Engineer: The target is the bacterial protease synthase and sporulation negative regulatory protein PAI 1. Its site spans helices, strands and loops, mixing aromatic patches with polar and charged residues. The binder is an 88-residue minibinder with four helices.

Target sequence: MFVIKKLDTVNEIQKLARLAEVIWHEHFPGLISEEQINYMVAQFQSESAIRDQLENKGYTYFLGYTDDELIGYCGVCPEKDTKRLFLSKLYIRKDQRGHGYARQLFNQAIALARTMNMQAIYLTCNKFNEHSLAVYDQMGFRTIDAVQTEIGEGFIMDDYIMQYDL

Starting binder: GEERFFMSLNGIEEALELREEKIRRAGSPRERRLLELEYETAASWYRKALAYFEARASGSPEARRRFAAAKRRFDRASAALKEFEARQ

Structure prediction before any mutation:
Amino acid sequence: MFVIKKLDTVNEIQKLARLAEVIWHEHFPGLISEEQINYMVAQFQSESAIRDQLENKGYTYFLGYTDDELIGYCGVCPEKDTKRLFLSKLYIRKDQRGHGYARQLFNQAIALARTMNMQAIYLTCNKFNEHSLAVYDQMGFRTIDAVQTEIGEGFIMDDYIMQYDL
Amino acid sequence: GEERFFMSLNGIEEALELREEKIRRAGSPRERRLLELEYETAASWYRKALAYFEARASGSPEARRRFAAAKRRFDRASAALKEFEARQ
């Protein structure tokens, strides 16, 4: 049975950091070295990174459990100036995919967005990520823009902006 | 910010697995070659993105060299795909 809880304890932050580590190792084998994965997890999916998001960046996390085991999560934060909720993270552990759990986590984000009087939820998705684009389309997102963001040293992020109107 | 970057990479493993399955099921040598070029372009883009992120976070000469190499690989893959598509 899948149960969702809003993250609010230190123990939950620790569980989330450990799950994020597992998921990162699932996402990138064969693309970059194990050492690179470990470095990236430590810098951006760590307990301290999650604390900073909660304390300083207005994040809310929803945690998904099966049989008392944390197997998925989503992270969101509001953009007050555009009245949109940014869907920053939506992850399900590989062995738990295909059961509609991502939809259930997203439904919590919808409920939060409505409580906060947000007009929409949005995300970014790279143009080469055809699987995720199809998943988000199925969830009710629509592509509203295509952006190229130069983020340094000649690297361009080439993304669609996908939006779910409330 | 950086959070947009991570969401852009969400599901990368599944995207590449699906591309590999398409290659295995290709119905002609021409279709297979197109799918292989699309796979290499997508995979090298992801490697470039991750290498960039590490180089920015680390700042080490080694990380910068890995990013430069990954960028060259992506540029070659992208050009090869574009050339193949233009000939078809």

Analyst: All structures and effects on binding here are computed predictions, which only experiments could confirm. Each step makes a substitution in the baseline, the best binder so far, and is compared with it.

Engineer: What happens with I12R, in binder helix 2?

Analyst: It ranks far lower. Binder I12 only grazes target N129, and the arginine variant has no reliable pose. So faint a contact does not explain the drop, though a long, charged side chain may fit poorly where a compact hydrophobic one sits.

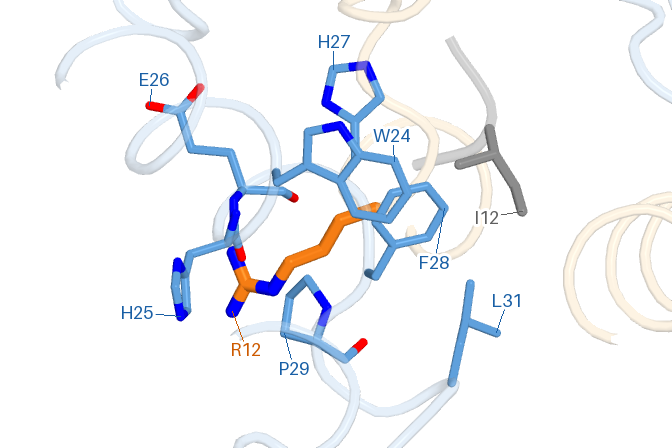
I12R laid onto the baseline pose near target H27, F28 and L31, with the old side chain gray, the new one orange and target residues blue. Dashes in these pictures mark polar contacts in a single prediction; the text counts only contacts that most of the models share.

Engineer: How about R47F, in helix 3?

Analyst: That is computed to be unfavorable. Binder R47 has no consistent partner on the target, and the placement of the phenylalanine variant is uncertain. The substitution trades a positive charge for a hydrophobic ring, but the contacts do not show why that matters.

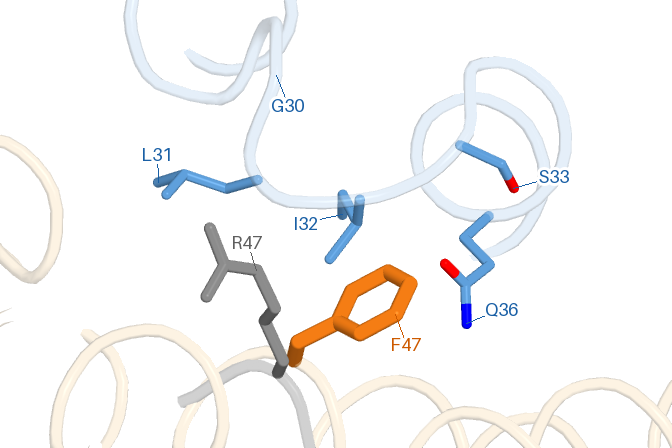
R47F with target G30, L31, I32 and Q36.

Engineer: What does Y52M do in the same helix?

Analyst: The design ranks much lower. Binder Y52 hydrogen-bonds to the backbone of target I151 and rests against I151, G152, E153 and F155. Methionine is hydrophobic but has neither the flat ring nor the hydroxyl. Their loss is a plausible cause, although the variant gives no dependable pose to check.

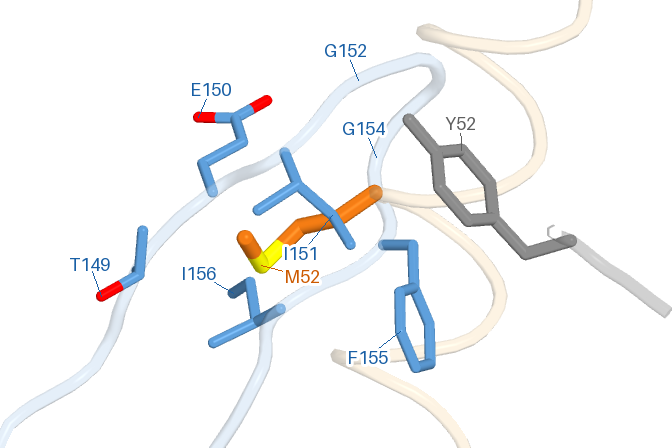
Y52M laid onto the baseline pose beside target I151, G152 and F155.

Engineer: And L16M, in helix 2?

Analyst: It is computed to be strongly unfavorable. Binder L16 makes no persistent contact with the target, and the methionine variant cannot be placed with confidence, so the contacts offer no explanation. Exchanging a branched side chain for a more flexible one might disturb the binder's own packing.

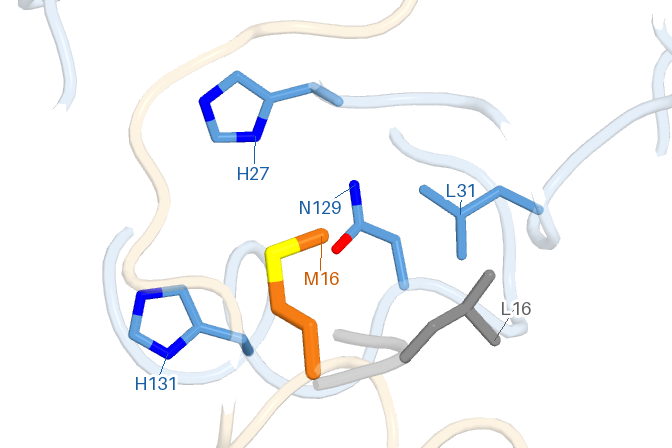
L16M with target H27, L31, N129 and H131.

Engineer: E54K reverses a charge in helix 3. How does it fare?

Analyst: It ranks far lower. Binder E54 lies against target Q36, while the lysine variant has no clear docking position. No salt bridge is at stake, but glutamate may suit the polar surroundings of that glutamine better than lysine does.

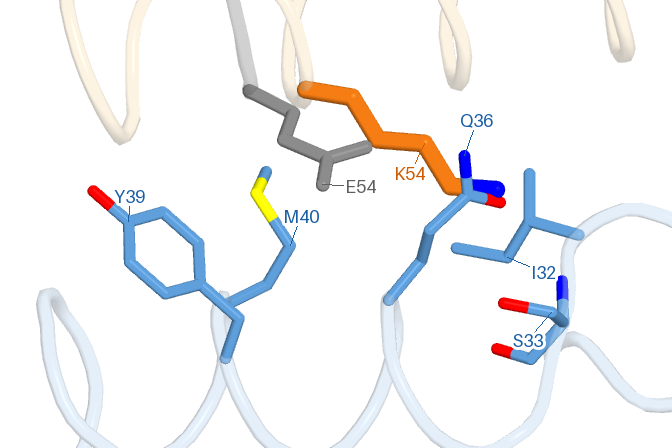
E54K laid onto the baseline pose near target Q36, Y39 and M40.

Engineer: What about L9F, in helix 1?

Analyst: This step is computed to be highly unfavorable. Binder L9 sits against target F28. Two phenylalanines can pack well together, yet no trustworthy pose emerges for this variant. The larger, rigid ring may not fit the space that leucine occupies.

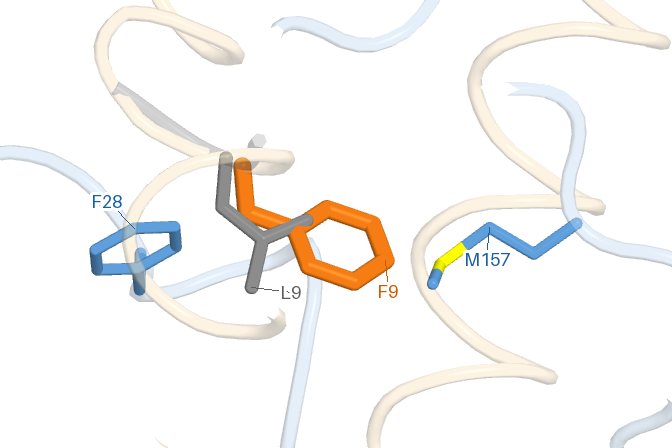
L9F with target F28 and M157.

Engineer: Where does A15R, in helix 2, rank?

Analyst: Much lower than the baseline. The methyl group of binder A15 touches target N129, and the arginine variant's position is unresolved. Since alanine already reaches the target, arginine could be too long, or its positive charge could be a poor match.

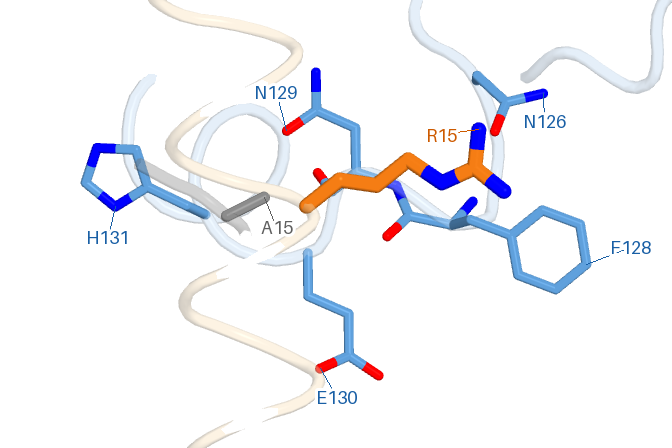
A15R laid onto the baseline pose near target N129, E130 and H131.

Engineer: What comes of A49F, in helix 3?

Analyst: It is computed to be unfavorable. Binder A49 meets target F155, as do binder W45, K48 and Y52. The variant lacks a reliable pose, but one inference is that another ring crowds an already well-filled patch.

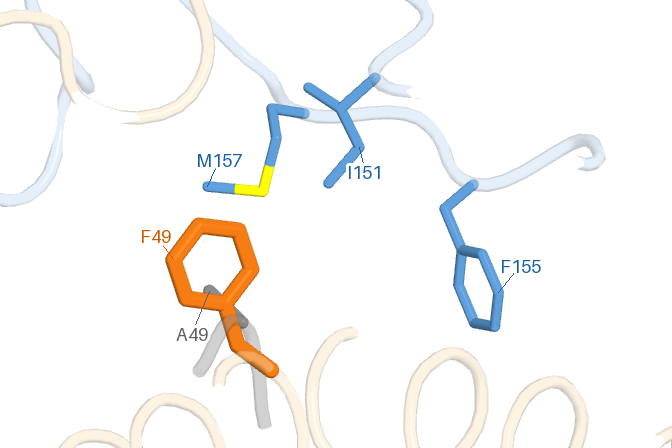
A49F with target I151, F155 and M157.

Engineer: And Y52R, a turn further along?

Analyst: That ranks far lower, with no convincing pose. Arginine can donate hydrogen bonds, but it is flexible and charged, and probably cannot reproduce tyrosine's fit against target I151 and F155. Together with Y52M, this suggests that neither hydrophobicity nor a hydrogen-bond donor is enough alone.

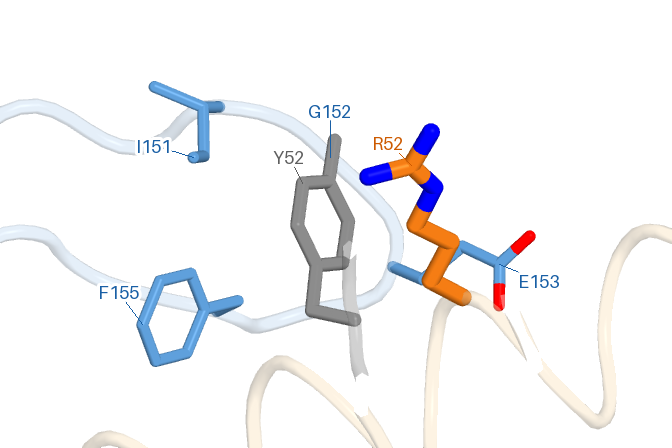
Y52R laid onto the baseline pose beside target I151, G152, E153 and F155.

Engineer: How does S58P do, also in helix 3?

Analyst: It is computed to be very unfavorable. Binder S58 has no lasting target contact and the variant's placement is uncertain, so the contacts leave this unexplained. Proline restricts the backbone and lacks an amide hydrogen, which could distort this end of the helix.

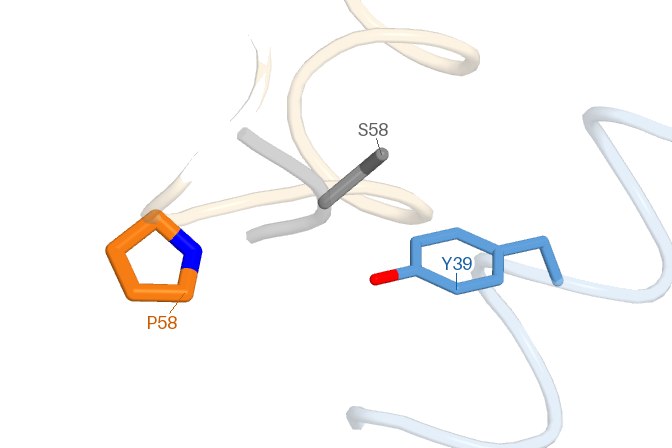
S58P laid onto the baseline pose near target Y39.

Engineer: What if the side chain at binder position 54 is removed, with E54G?

Analyst: The design ranks much lower and has no well-defined pose. Glycine leaves no side chain to rest against target Q36, and it tends to loosen helices. Since helix-friendly lysine also ranks far lower here, losing glutamate itself is the likelier common cause. The starting binder is still the baseline.

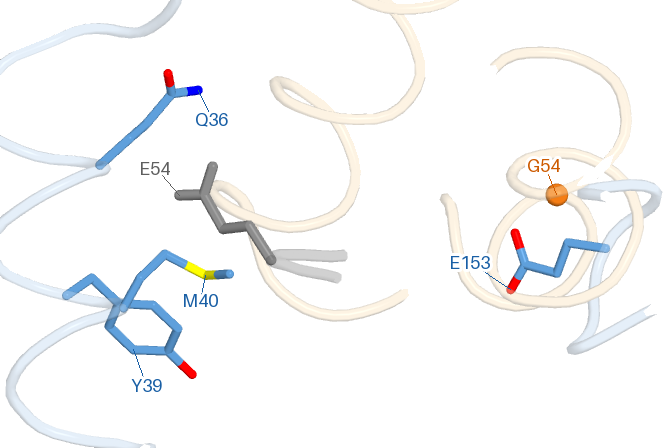
E54G laid onto the baseline pose near target Q36, Y39, M40 and E153.

Engineer: E14D shortens an acidic side chain in helix 2. What is the result?

Analyst: It ranks higher and becomes the baseline. Binder E14 forms a salt bridge with target R97 and leans on H131; D14 keeps only the H131 contact. Elsewhere, the backbone of binder S8 gains a hydrogen bond to target N129, binder F6 meets target K89, and binder L9 meets target W24, while binder F5 leaves target I151. The local contacts do not explain the gain, which may come from the shorter side chain letting helix 1 settle differently.

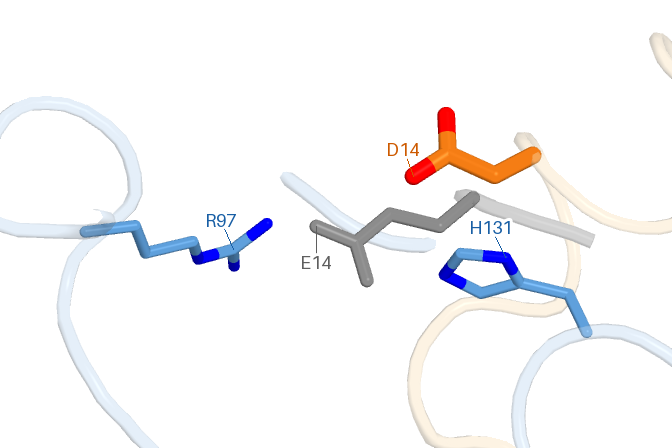
E14D with target R97 and H131.

Engineer: With D14 in place, what does A15D do next door?

Analyst: It is computed to be strongly favorable, so the baseline now carries both aspartates. Binder D15 keeps alanine's contact with target N129, adds packing against H131, and hydrogen-bonds to the backbone of E130 and H131. Those two residues begin a target helix, where exposed backbone NH groups typically welcome a short, negatively charged side chain. Such helix capping would also fit the opposite result for A15R.

Binder S8 also gains a hydrogen bond to target T124 and a backbone-to-backbone bond with N126, and binder F6 reaches target M40. Binder F6 and M7 lose contact with target K89, and binder L9 with target W24.

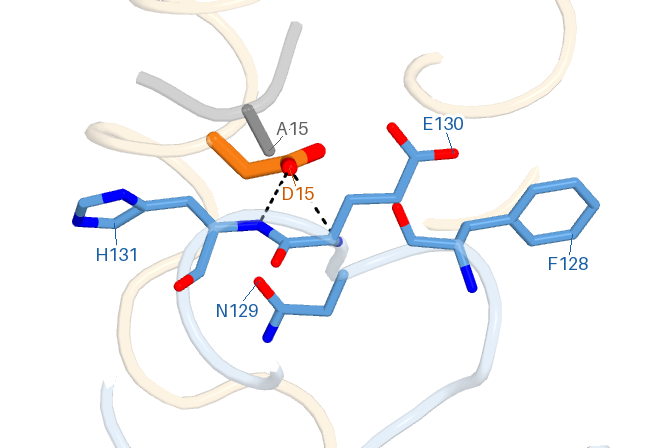
A15D with target F128, N129, E130 and H131.

Engineer: How does Y52R fare on this baseline?

Analyst: It ranks far lower here too. Binder Y52 still bonds to the backbone of target I151 and nestles against I151, G152 and F155, whereas the arginine variant cannot be reliably placed. The aspartates in helix 2 apparently do not make up for losing tyrosine.

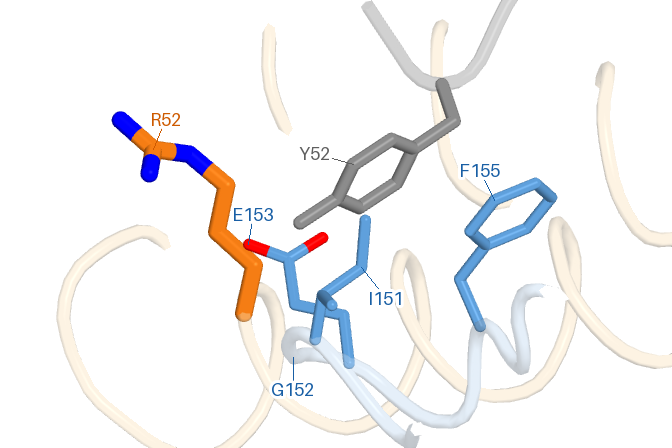
Y52R laid onto the baseline pose, with target I151, G152, E153 and F155.

Engineer: What about L9Y, in helix 1?

Analyst: That is computed to be highly unfavorable. In this baseline, binder L9 only brushes target N129, and the tyrosine variant has no dependable pose, so lost contacts explain little. As L9F also ranks far lower, an aromatic ring may be hard to accommodate, either at the interface or within the binder.

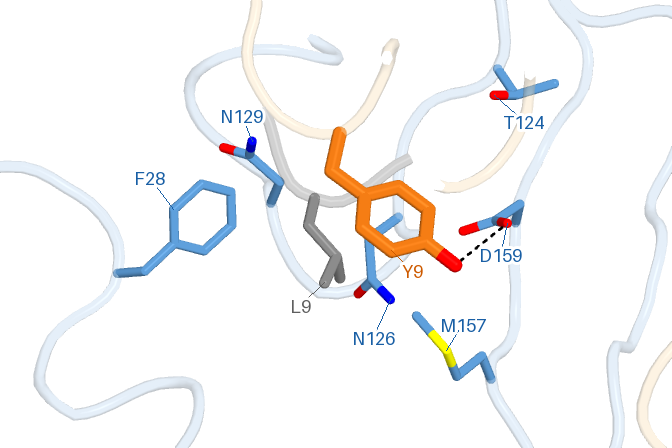
L9Y with target F28, N126, N129 and M157.

Engineer: And S8R, just before it?

Analyst: It ranks much lower. Binder S8 pairs its backbone with those of target T124 and N126, and makes another backbone hydrogen bond to N129. Its hydroxyl bonds to target T124 and D159, and it fits against C125 and N126. Binder R8 instead forms a salt bridge with target D159 and lies along T124, M157 and D159.

Binder R4 also loses its packing and backbone bond with target T124, although binder M7 and R19 gain packing against target K89 and E130, respectively. Serine's small size probably permits a close hydrogen-bond network that the new salt bridge cannot replace.

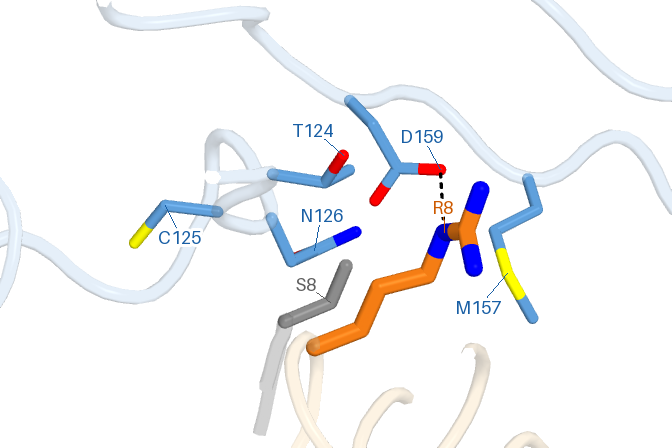
S8R with target T124, C125, N126, M157 and D159.

Engineer: What happens with A49L, in helix 3?

Analyst: It is computed to be unfavorable, and the baseline stands. Binder L49 keeps alanine's contact with target F155 and adds M157. Binder M7 regains target K89, and the backbone of binder G11 bonds to target H27. However, binder S8 loses a hydrogen bond to target T124 and swaps its backbone pairing with N126 for a side-chain bond, while binder A57 leaves target F44. Taken with A49F, this suggests that extra bulk here disturbs how the binder sits.

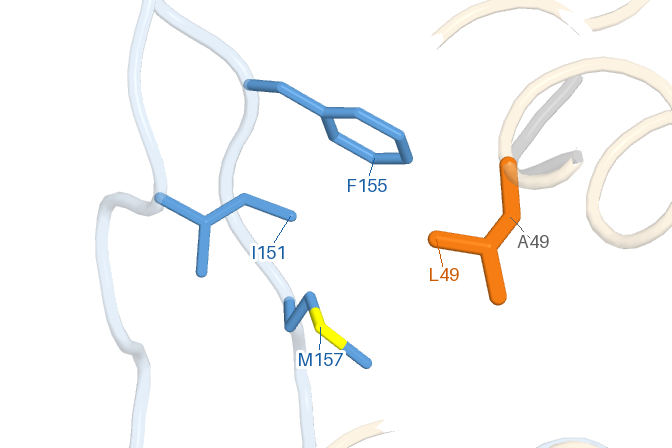
A49L with target I151, F155 and M157.

Engineer: Which design is the best overall?

Analyst: The one carrying E14D and A15D. It ranks far higher than the start, and its interface is predicted with confidence. In that model, binder D14 does form a salt bridge with target R97.

Final binder: GEERFFMSLNGIEDDLELREEKIRRAGSPRERRLLELEYETAASWYRKALAYFEARASGSPEARRRFAAAKRRFDRASAALKEFEARQ

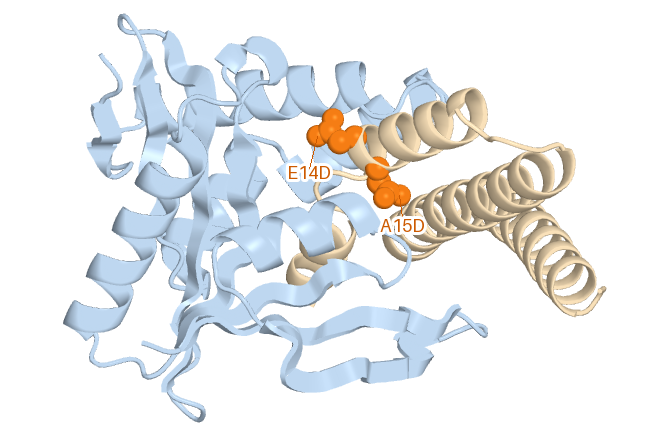
The whole final complex, with the target pale blue, the binder pale orange and the E14D and A15D side chains as orange spheres.

Engineer: So what does this target want from a binder?

Analyst: The predictions favor short acidic side chains at binder positions 14 and 15, especially an aspartate at 15 that accepts hydrogen bonds from the backbone of target E130 and H131. They favor a small serine at binder position 8, close to the target strand from T124 to N126. In binder helix 3, they favor alanine at 49 against target F155, tyrosine at 52 against target I151 and F155, and glutamate at 54 beside target Q36.

The modelled interface also rests on hydrophobic side chains that no step tests: binder F6 against target W24, M40 and F44, binder W45 against target F128, F155 and M157, and binder L50 against target W24, F28, L31 and I32.

In the binder, the predictions argue against arginine at 8, 12 or 15, aromatic rings at 9, added bulk at 49, methionine or arginine at 52, and lysine or glycine at 54. They also disfavor L16M, R47F and S58P, at positions that have no steady target contact at the start but do touch the target in the final model. A position that looks idle in one predicted structure is not necessarily free to change.